The target is an MmpS family membrane protein from Micromonosporaceae.

Target sequence: MKRVMATVLIGATVLLSGACGSGDGGKHGEITYEVSGESGATADVTRVLPPEEGGNSSVTFAAQKLPLSQNARISKGTFEVRATASKGAATCRIVVDGKEADKRTGAPGKEVTCKATVAES

Starting nanobody, numbered sequentially along the chain: QVQLVESGGGPVEAGGSLRLSCAASGRTFSIFLMAWFRQAPGKEREFLSVLSRSGSFSSIADSVKGRFTMSRDPAKITVYLQMNGLKPEDTAVYYCAAITPGGDTFIINEEGFDDWGQGTQVTVSS

Computed backbone of the complex, before any changes:
């Protein structure tokens, strides 16, 4: 298993470069959800969807290999990720527009939650 | 009630590129997420990438990050997997899968996807 933690951001770059519509100069920032844990751990990872994806729902990524990185387009609202590792403790992290907005490490076997709020500004 | 058909697989030399397509038909308005998986001989099916219907939500597996990009055609219910820098270990059957809404929580693993394509073979020679 490779420890390529420094490459977690590659996915965000690929998303921005490949799929965007009109190439306006105001590139949209991203919200990045990261979950990590001890070597060989997996996690059930739950995200609450943003409003444009049906903001009353959640998505659970079961038994995901760690580390995990997921991206969403930045928008106003509250963003949340929850994780429970298969063994040991899970660490979650939310990065909003390149800046860490929350980072928490749970107790072994316990669900950890990270949240961020993006205001209109 | 969704049918998925993959295409674009085939032989390719190491270092090369392929673009896989997955066309959906049937009740396509009910599709929420589409994903790519692969299964190499003798291995478990491996998650590669997922994309939401609007394209604003995505995830990609570390094993292919920087080389593979998932995208969609805004005019069709079609998703793509652009595969660059292919290696012999990328040899596998590649599957497209879809989840339709059925509640407030969805599980993203092999068991959680409702509809699957037949798969397309990618063979990377050295």

Every structure and outcome here comes from prediction, with nothing measured in an assay.

We begin with F32Y+S56K+F57N. The binder's Phe32, in CDR1, rests on target Leu49 and Val59. In CDR2, Ser56 hydrogen-bonds to target Glu53 and Arg73, and Phe57 lies against target Arg47 and Phe61. Predicted binding worsens, so the starting nanobody remains our working design. The variant cannot be placed reliably, perhaps because two greasy contacts become more polar at once.

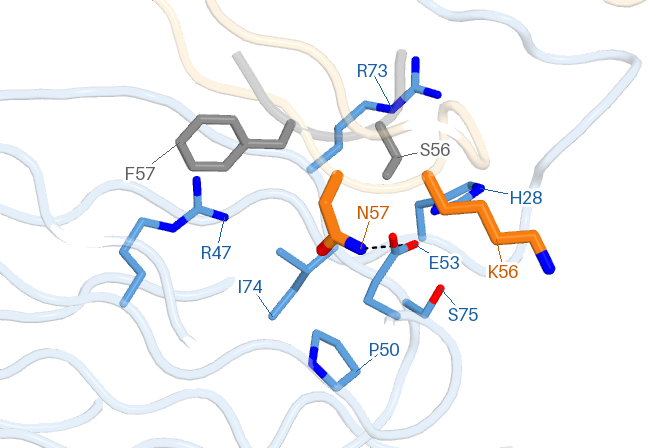
F57N and S56K near target Arg47, Glu53 and Arg73, with old side chains gray, new ones orange and target residues blue. Only one of the repeated predictions is pictured each time, with dashes for its possible hydrogen bonds; only those that persist from model to model count as bonds in the text.

Round two, S56T+F57Y, revisits those CDR2 contacts. The pair destabilizes the modelled complex and is dropped. Again no dependable structure emerges. An extra methyl and hydroxyl are small additions, so the fit here may be tight.

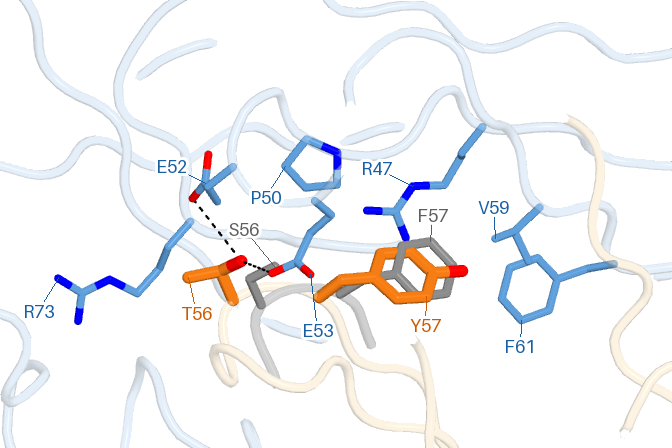
F57Y and S56T beside target Arg47, Glu53 and Phe61.

Round three is D104S in CDR3, where Asp104 pairs with the backbone of target Ser58 and makes a further hydrogen bond to it. The predicted effect is favorable, and Ser104 joins the working design. Only the backbone pairing remains, so contacts don't explain the gain. Shedding the negative charge may help.

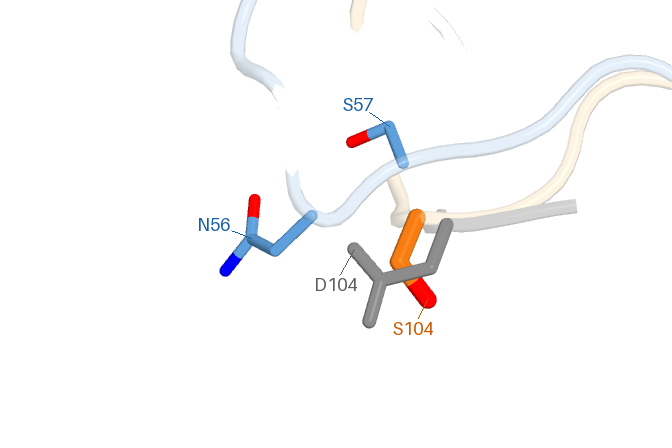
D104S with target Asn56 and Ser57.

Next comes S58G+F106Y+I107T. The binder's Ser58 has a backbone hydrogen bond with target Arg47. In CDR3, Phe106 pairs with the main chain of target Ser58 and Thr60 and touches Val59, while Ile107 leans on Thr60. This variant is predicted to bind more strongly, and all three changes stay. The binder repositions with those backbone bonds intact, Tyr106 loses the Val59 contact, and Thr107 only grazes target Thr60 and Ala62. We cannot credit any one change.

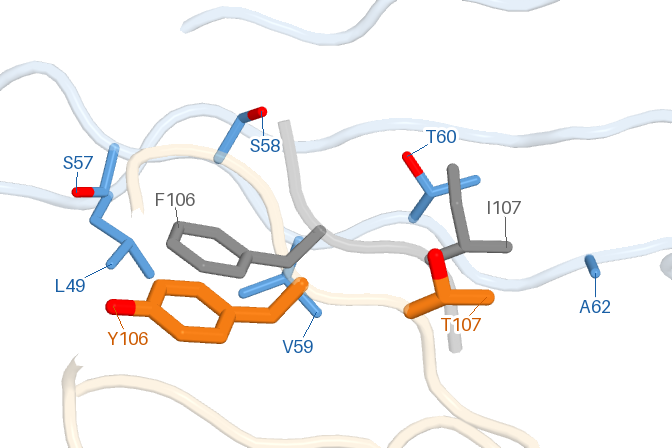
F106Y and I107T along target Ser58, Val59, Thr60 and Ala62.

Round five is G55I, at a CDR2 glycine that just brushes target Glu53. Once it is introduced, the computed interaction weakens, so Gly55 stays. The binder moves, and Ile55 finds no lasting partner. The loop may need a backbone shape that glycine adopts more easily than a branched residue.

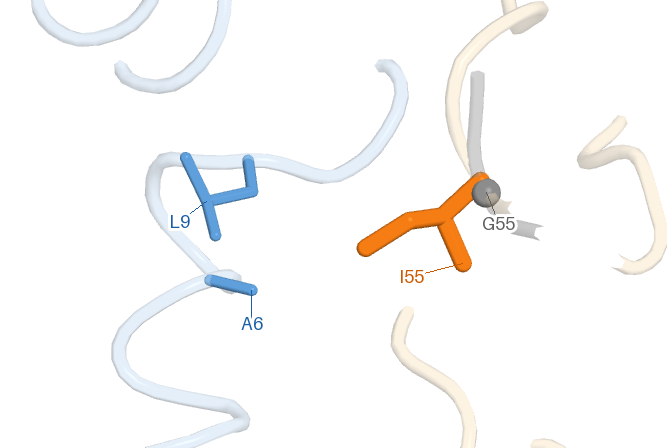
G55I with target Ala6 and Leu9, the old binder laid onto the new pose.

In round six, L51M replaces a CDR2 leucine with no consistent target contact. Predicted binding holds about level, and we keep Leu51. Despite some repositioning, methionine makes no lasting contact either, which probably explains the tolerance.

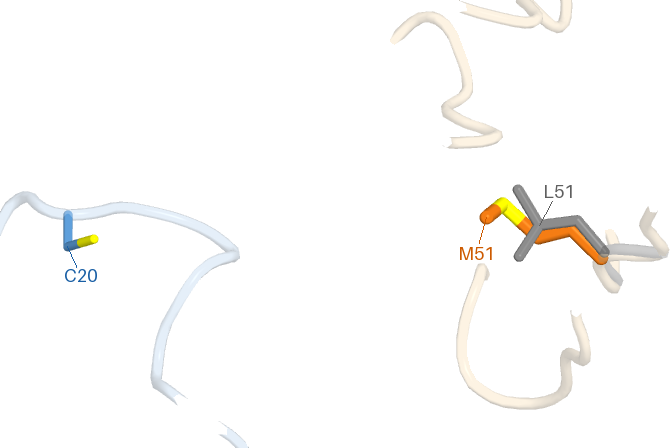
L51M with target Cys20.

Round seven tries G58R+S59D in CDR2. Gly58 has the backbone bond with target Arg47, while Ser59 touches target Phe61 and hydrogen-bonds to Gln70. The modelled complex is greatly destabilized, and neither change is kept. Yet in the altered pose, Arg58 adds a salt bridge to target Glu30, and binder Ser56 gains a backbone bond with target Arg73. Asp59 retains Gln70 but leaves Phe61. The new polar bonds may not repay that loss and the cost of stripping water from two charges.

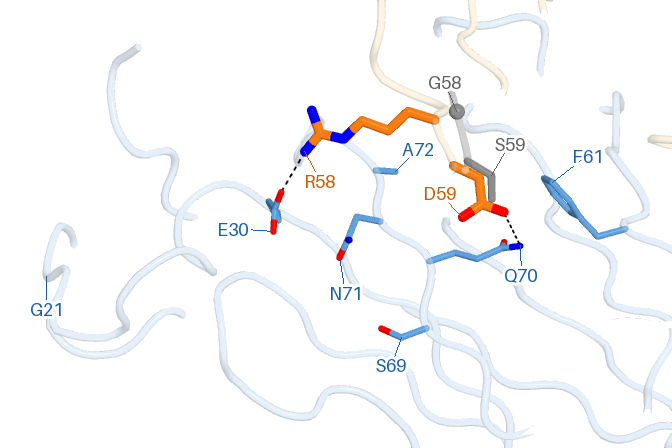
S59D and G58R with target Glu30, Phe61 and Gln70.

Now consider F32N+F57L. The binder's Phe32 touches target Leu49, and Phe57 nestles among target Arg47, Leu49, Val59 and Phe61. The predicted effect is strongly unfavorable, and both phenylalanines stay. No trustworthy arrangement is found, plausibly because this largely nonpolar patch loses two covering rings.

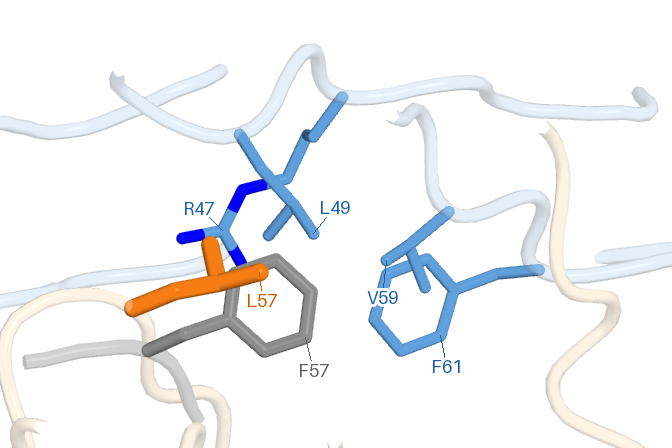
F57L among target Arg47, Leu49, Val59 and Phe61.

Round nine, S52D+S54N+F57W, changes that same Phe57 and two CDR2 serines that hydrogen-bond to target Glu53. The variant is expected to bind far less strongly and is set aside. Its placement is uncertain. Aspartate could repel the glutamate, and tryptophan could crowd the patch, but we cannot separate these effects.

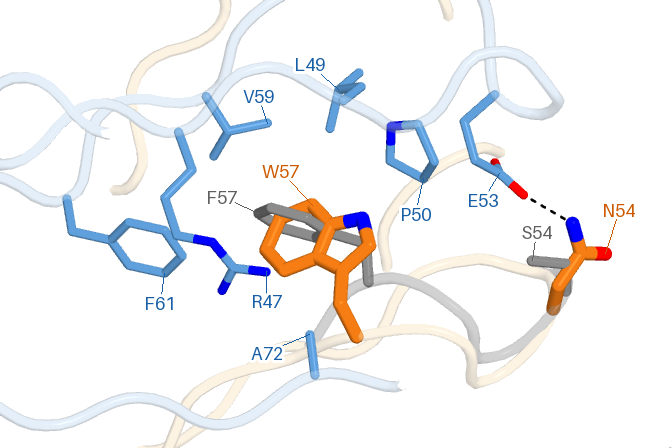
F57W and S54N near target Leu49, Glu53 and Phe61.

Round ten is S104A, where the binder's serine pairs with the backbone of target Ser58. With alanine, the predicted interaction persists essentially unaltered, and Ser104 stays. The pairing survives a change of pose, suggesting that the hydroxyl is dispensable.

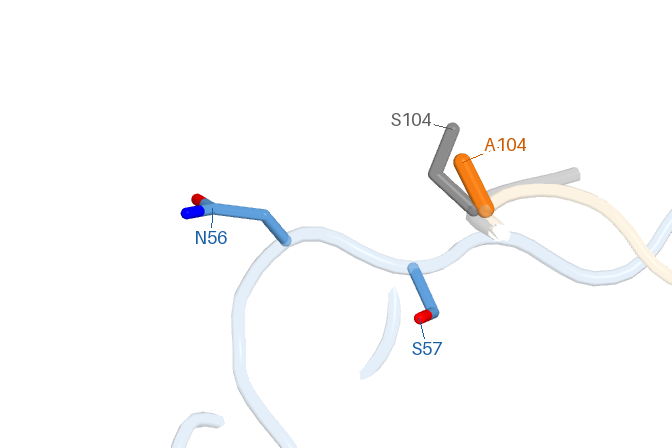
S104A beside target Asn56 and Ser57.

Round eleven is I108P. In CDR3, Ile108 sits against target Val59 and Phe61 and pairs with the backbone of Thr60. Predicted binding worsens sharply, and we keep isoleucine. The complex has no reliable structure. Proline lacks a backbone NH and restricts the chain, so it probably disrupts pairing with the target strand.

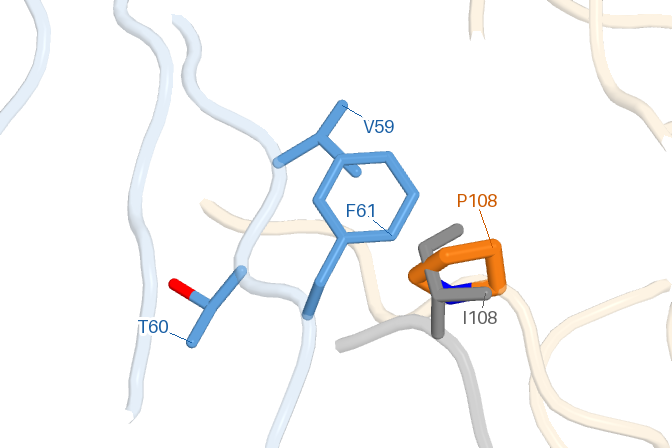
I108P at target Val59, Thr60 and Phe61.

Round twelve brings S56G+G103R. The binder's Ser56 touches target Glu52 and hydrogen-bonds to Glu53, while Gly103, in CDR3, skims target Ser57. The pair greatly stabilizes the modelled complex, and both enter the working design. As the binder resettles, Gly56 makes a backbone hydrogen bond with Glu53, Arg103 makes one with Ser57, and Tyr106 gains contact with target Val59. Arginine forms no salt bridge, so better seating of the loops may be the benefit, though neither change is tested alone.

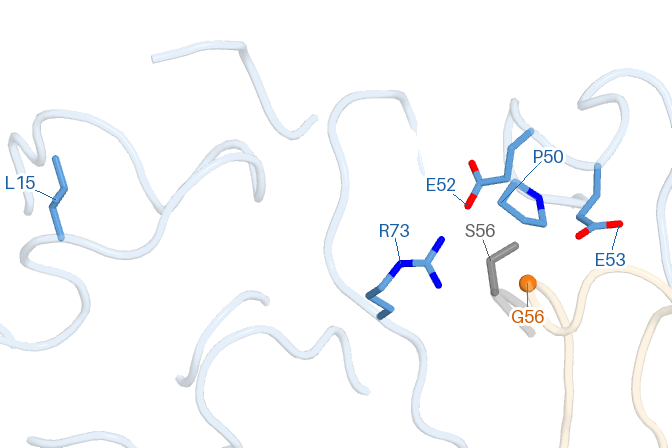
S56G near target Glu52, Glu53 and Arg73.

Next is S52P+S104D, at the binder serines bonded to target Glu53 and Ser58, respectively. The computed effect is heavily unfavorable, and both serines remain. No convincing pose emerges. Proline removes a hydroxyl that held Glu53, and aspartate already fared worse than serine at 104, so both may contribute.

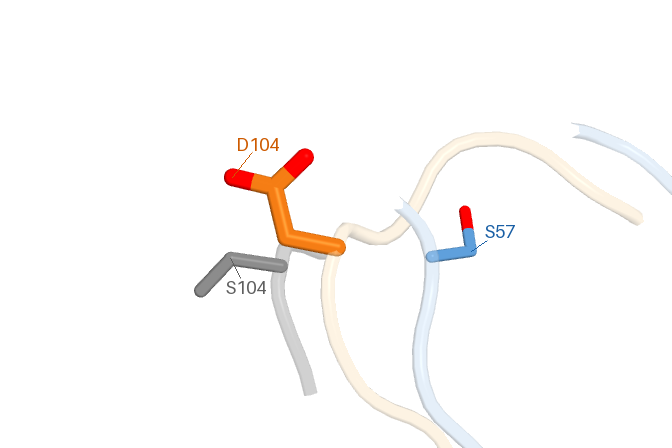
S104D beside target Ser57.

Round fourteen combines F32I+G56S+I108P. The binder's Phe32 touches target Leu49, Gly56 bonds to target Glu53, and Ile108 lies along target Val59, Thr60 and Phe61. The variant is predicted to bind much less strongly and is discarded. It cannot be positioned with confidence. Pro108 did that by itself earlier, so we learn little about the other two changes.

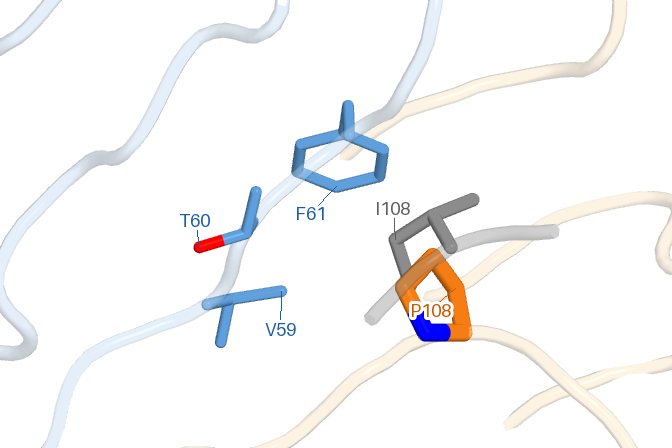
I108P against target Val59, Thr60 and Phe61.

Round fifteen is Y106L+I108L. Both original CDR3 residues pair with the target strand and touch its Val59, and Ile108 also reaches Thr60 and Phe61. With the leucines in place, the computed interaction weakens greatly, and we keep neither. Backbone pairing survives, but Leu108 stops packing against Thr60. The binder shifts, bringing its Phe32 onto target Ser57 while its Val50 leaves target Phe61 and its Lys65 releases target Ser69. Side-chain shape seems to matter beyond greasiness.

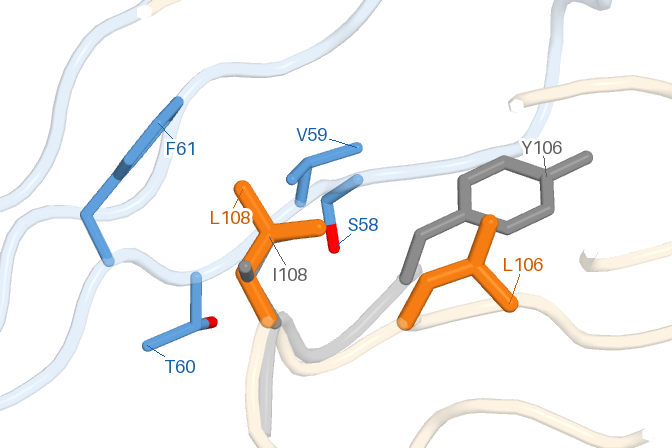
I108L and Y106L along target Ser58 to Phe61, the old binder laid onto the new pose.

Round sixteen, S104D+Y106F+I108P, changes three binder residues paired with target Ser58 and Thr60. Predicted binding worsens steeply, and the working design stands. In a displaced pose, Asp104 adds a bond to Ser58, Phe106 reaches target Ser57, and binder Phe32 meets target Glu53 and Ser57. But Pro108 retains only target Phe61, and binder Gly56 lets go of Glu53. The missing backbone bond to Thr60 fits our earlier reading of proline.

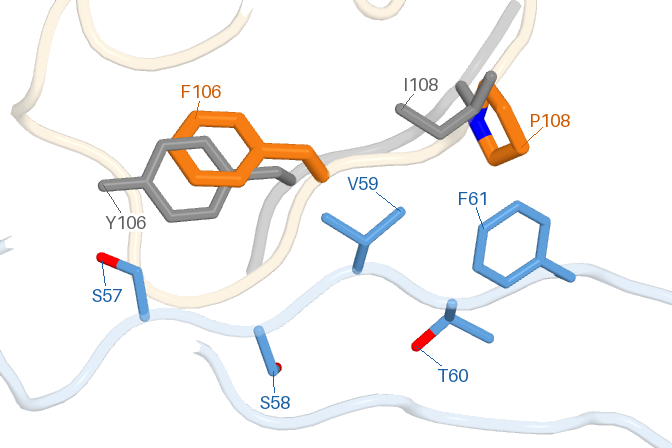
Y106F and I108P along target Ser57 to Phe61, the old binder laid onto the new pose.

Round seventeen is V50I+S59R+I108L. All three original binder residues touch target Phe61, with Ser59 also bonded to Gln70 and Ile108 to Thr60. These changes greatly destabilize the predicted complex and are not retained. Arg59 keeps Phe61 and bonds to target Gln64 instead of Gln70, Ile50 loses contact, and Leu108 loses its backbone pairing. As the binder moves, its framework Phe47 leaves Phe61 and its Arg103 releases target Ser57. Reshaping the cluster around Phe61 probably unseats the interface.

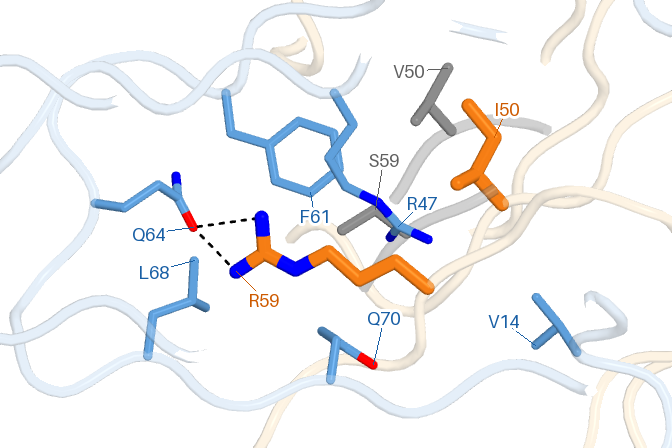
S59R and V50I near target Phe61, Gln64 and Gln70.

The best design is therefore the one from round twelve, carrying S56G+S58G+G103R+D104S+F106Y+I107T. It has a confidently modelled interface and is predicted to bind far better than the start.

Its sequence: QVQLVESGGGPVEAGGSLRLSCAASGRTFSIFLMAWFRQAPGKEREFLSVLSRSGGFGSIADSVKGRFTMSRDPAKITVYLQMNGLKPEDTAVYYCAAITPGRSTYTINEEGFDDWGQGTQVTVSS

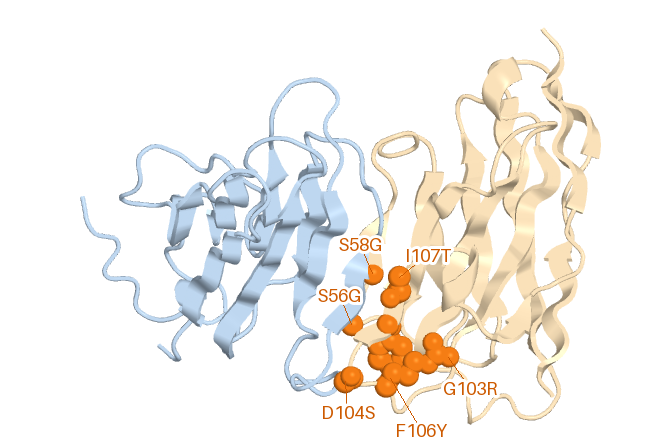
The whole final complex, target pale blue and binder pale orange, with side chains that differ from the start as orange spheres.

So what does this target want? The predictions favor a CDR3 that pairs with the target strand at Ser58 and Thr60, using a small uncharged residue at binder position 104, tyrosine at 106 and isoleucine at 108. Binder Arg103 and Thr105 add hydrogen bonds alongside. They favor close nonpolar cover for target Leu49, Val59 and Phe61, supplied by binder Phe32, Phe47, Val50, Phe57 and Ile108. For target Glu53, they favor a compact CDR2 with serines at 52 and 54 and glycines at 55 and 56, while binder Gly58 and Ser59 hold target Arg47 and Gln70.

They disfavor proline at 108, aspartate at 104 and isoleucine at 55. Replacing Phe32 or Phe57, putting leucine at 108 or adding charge at 58 or 59 also goes with weaker predicted binding, though only ever alongside other changes. Above all, the predictions favor preserving the backbone pairing and the fit around target Phe61 over adding new polar contacts.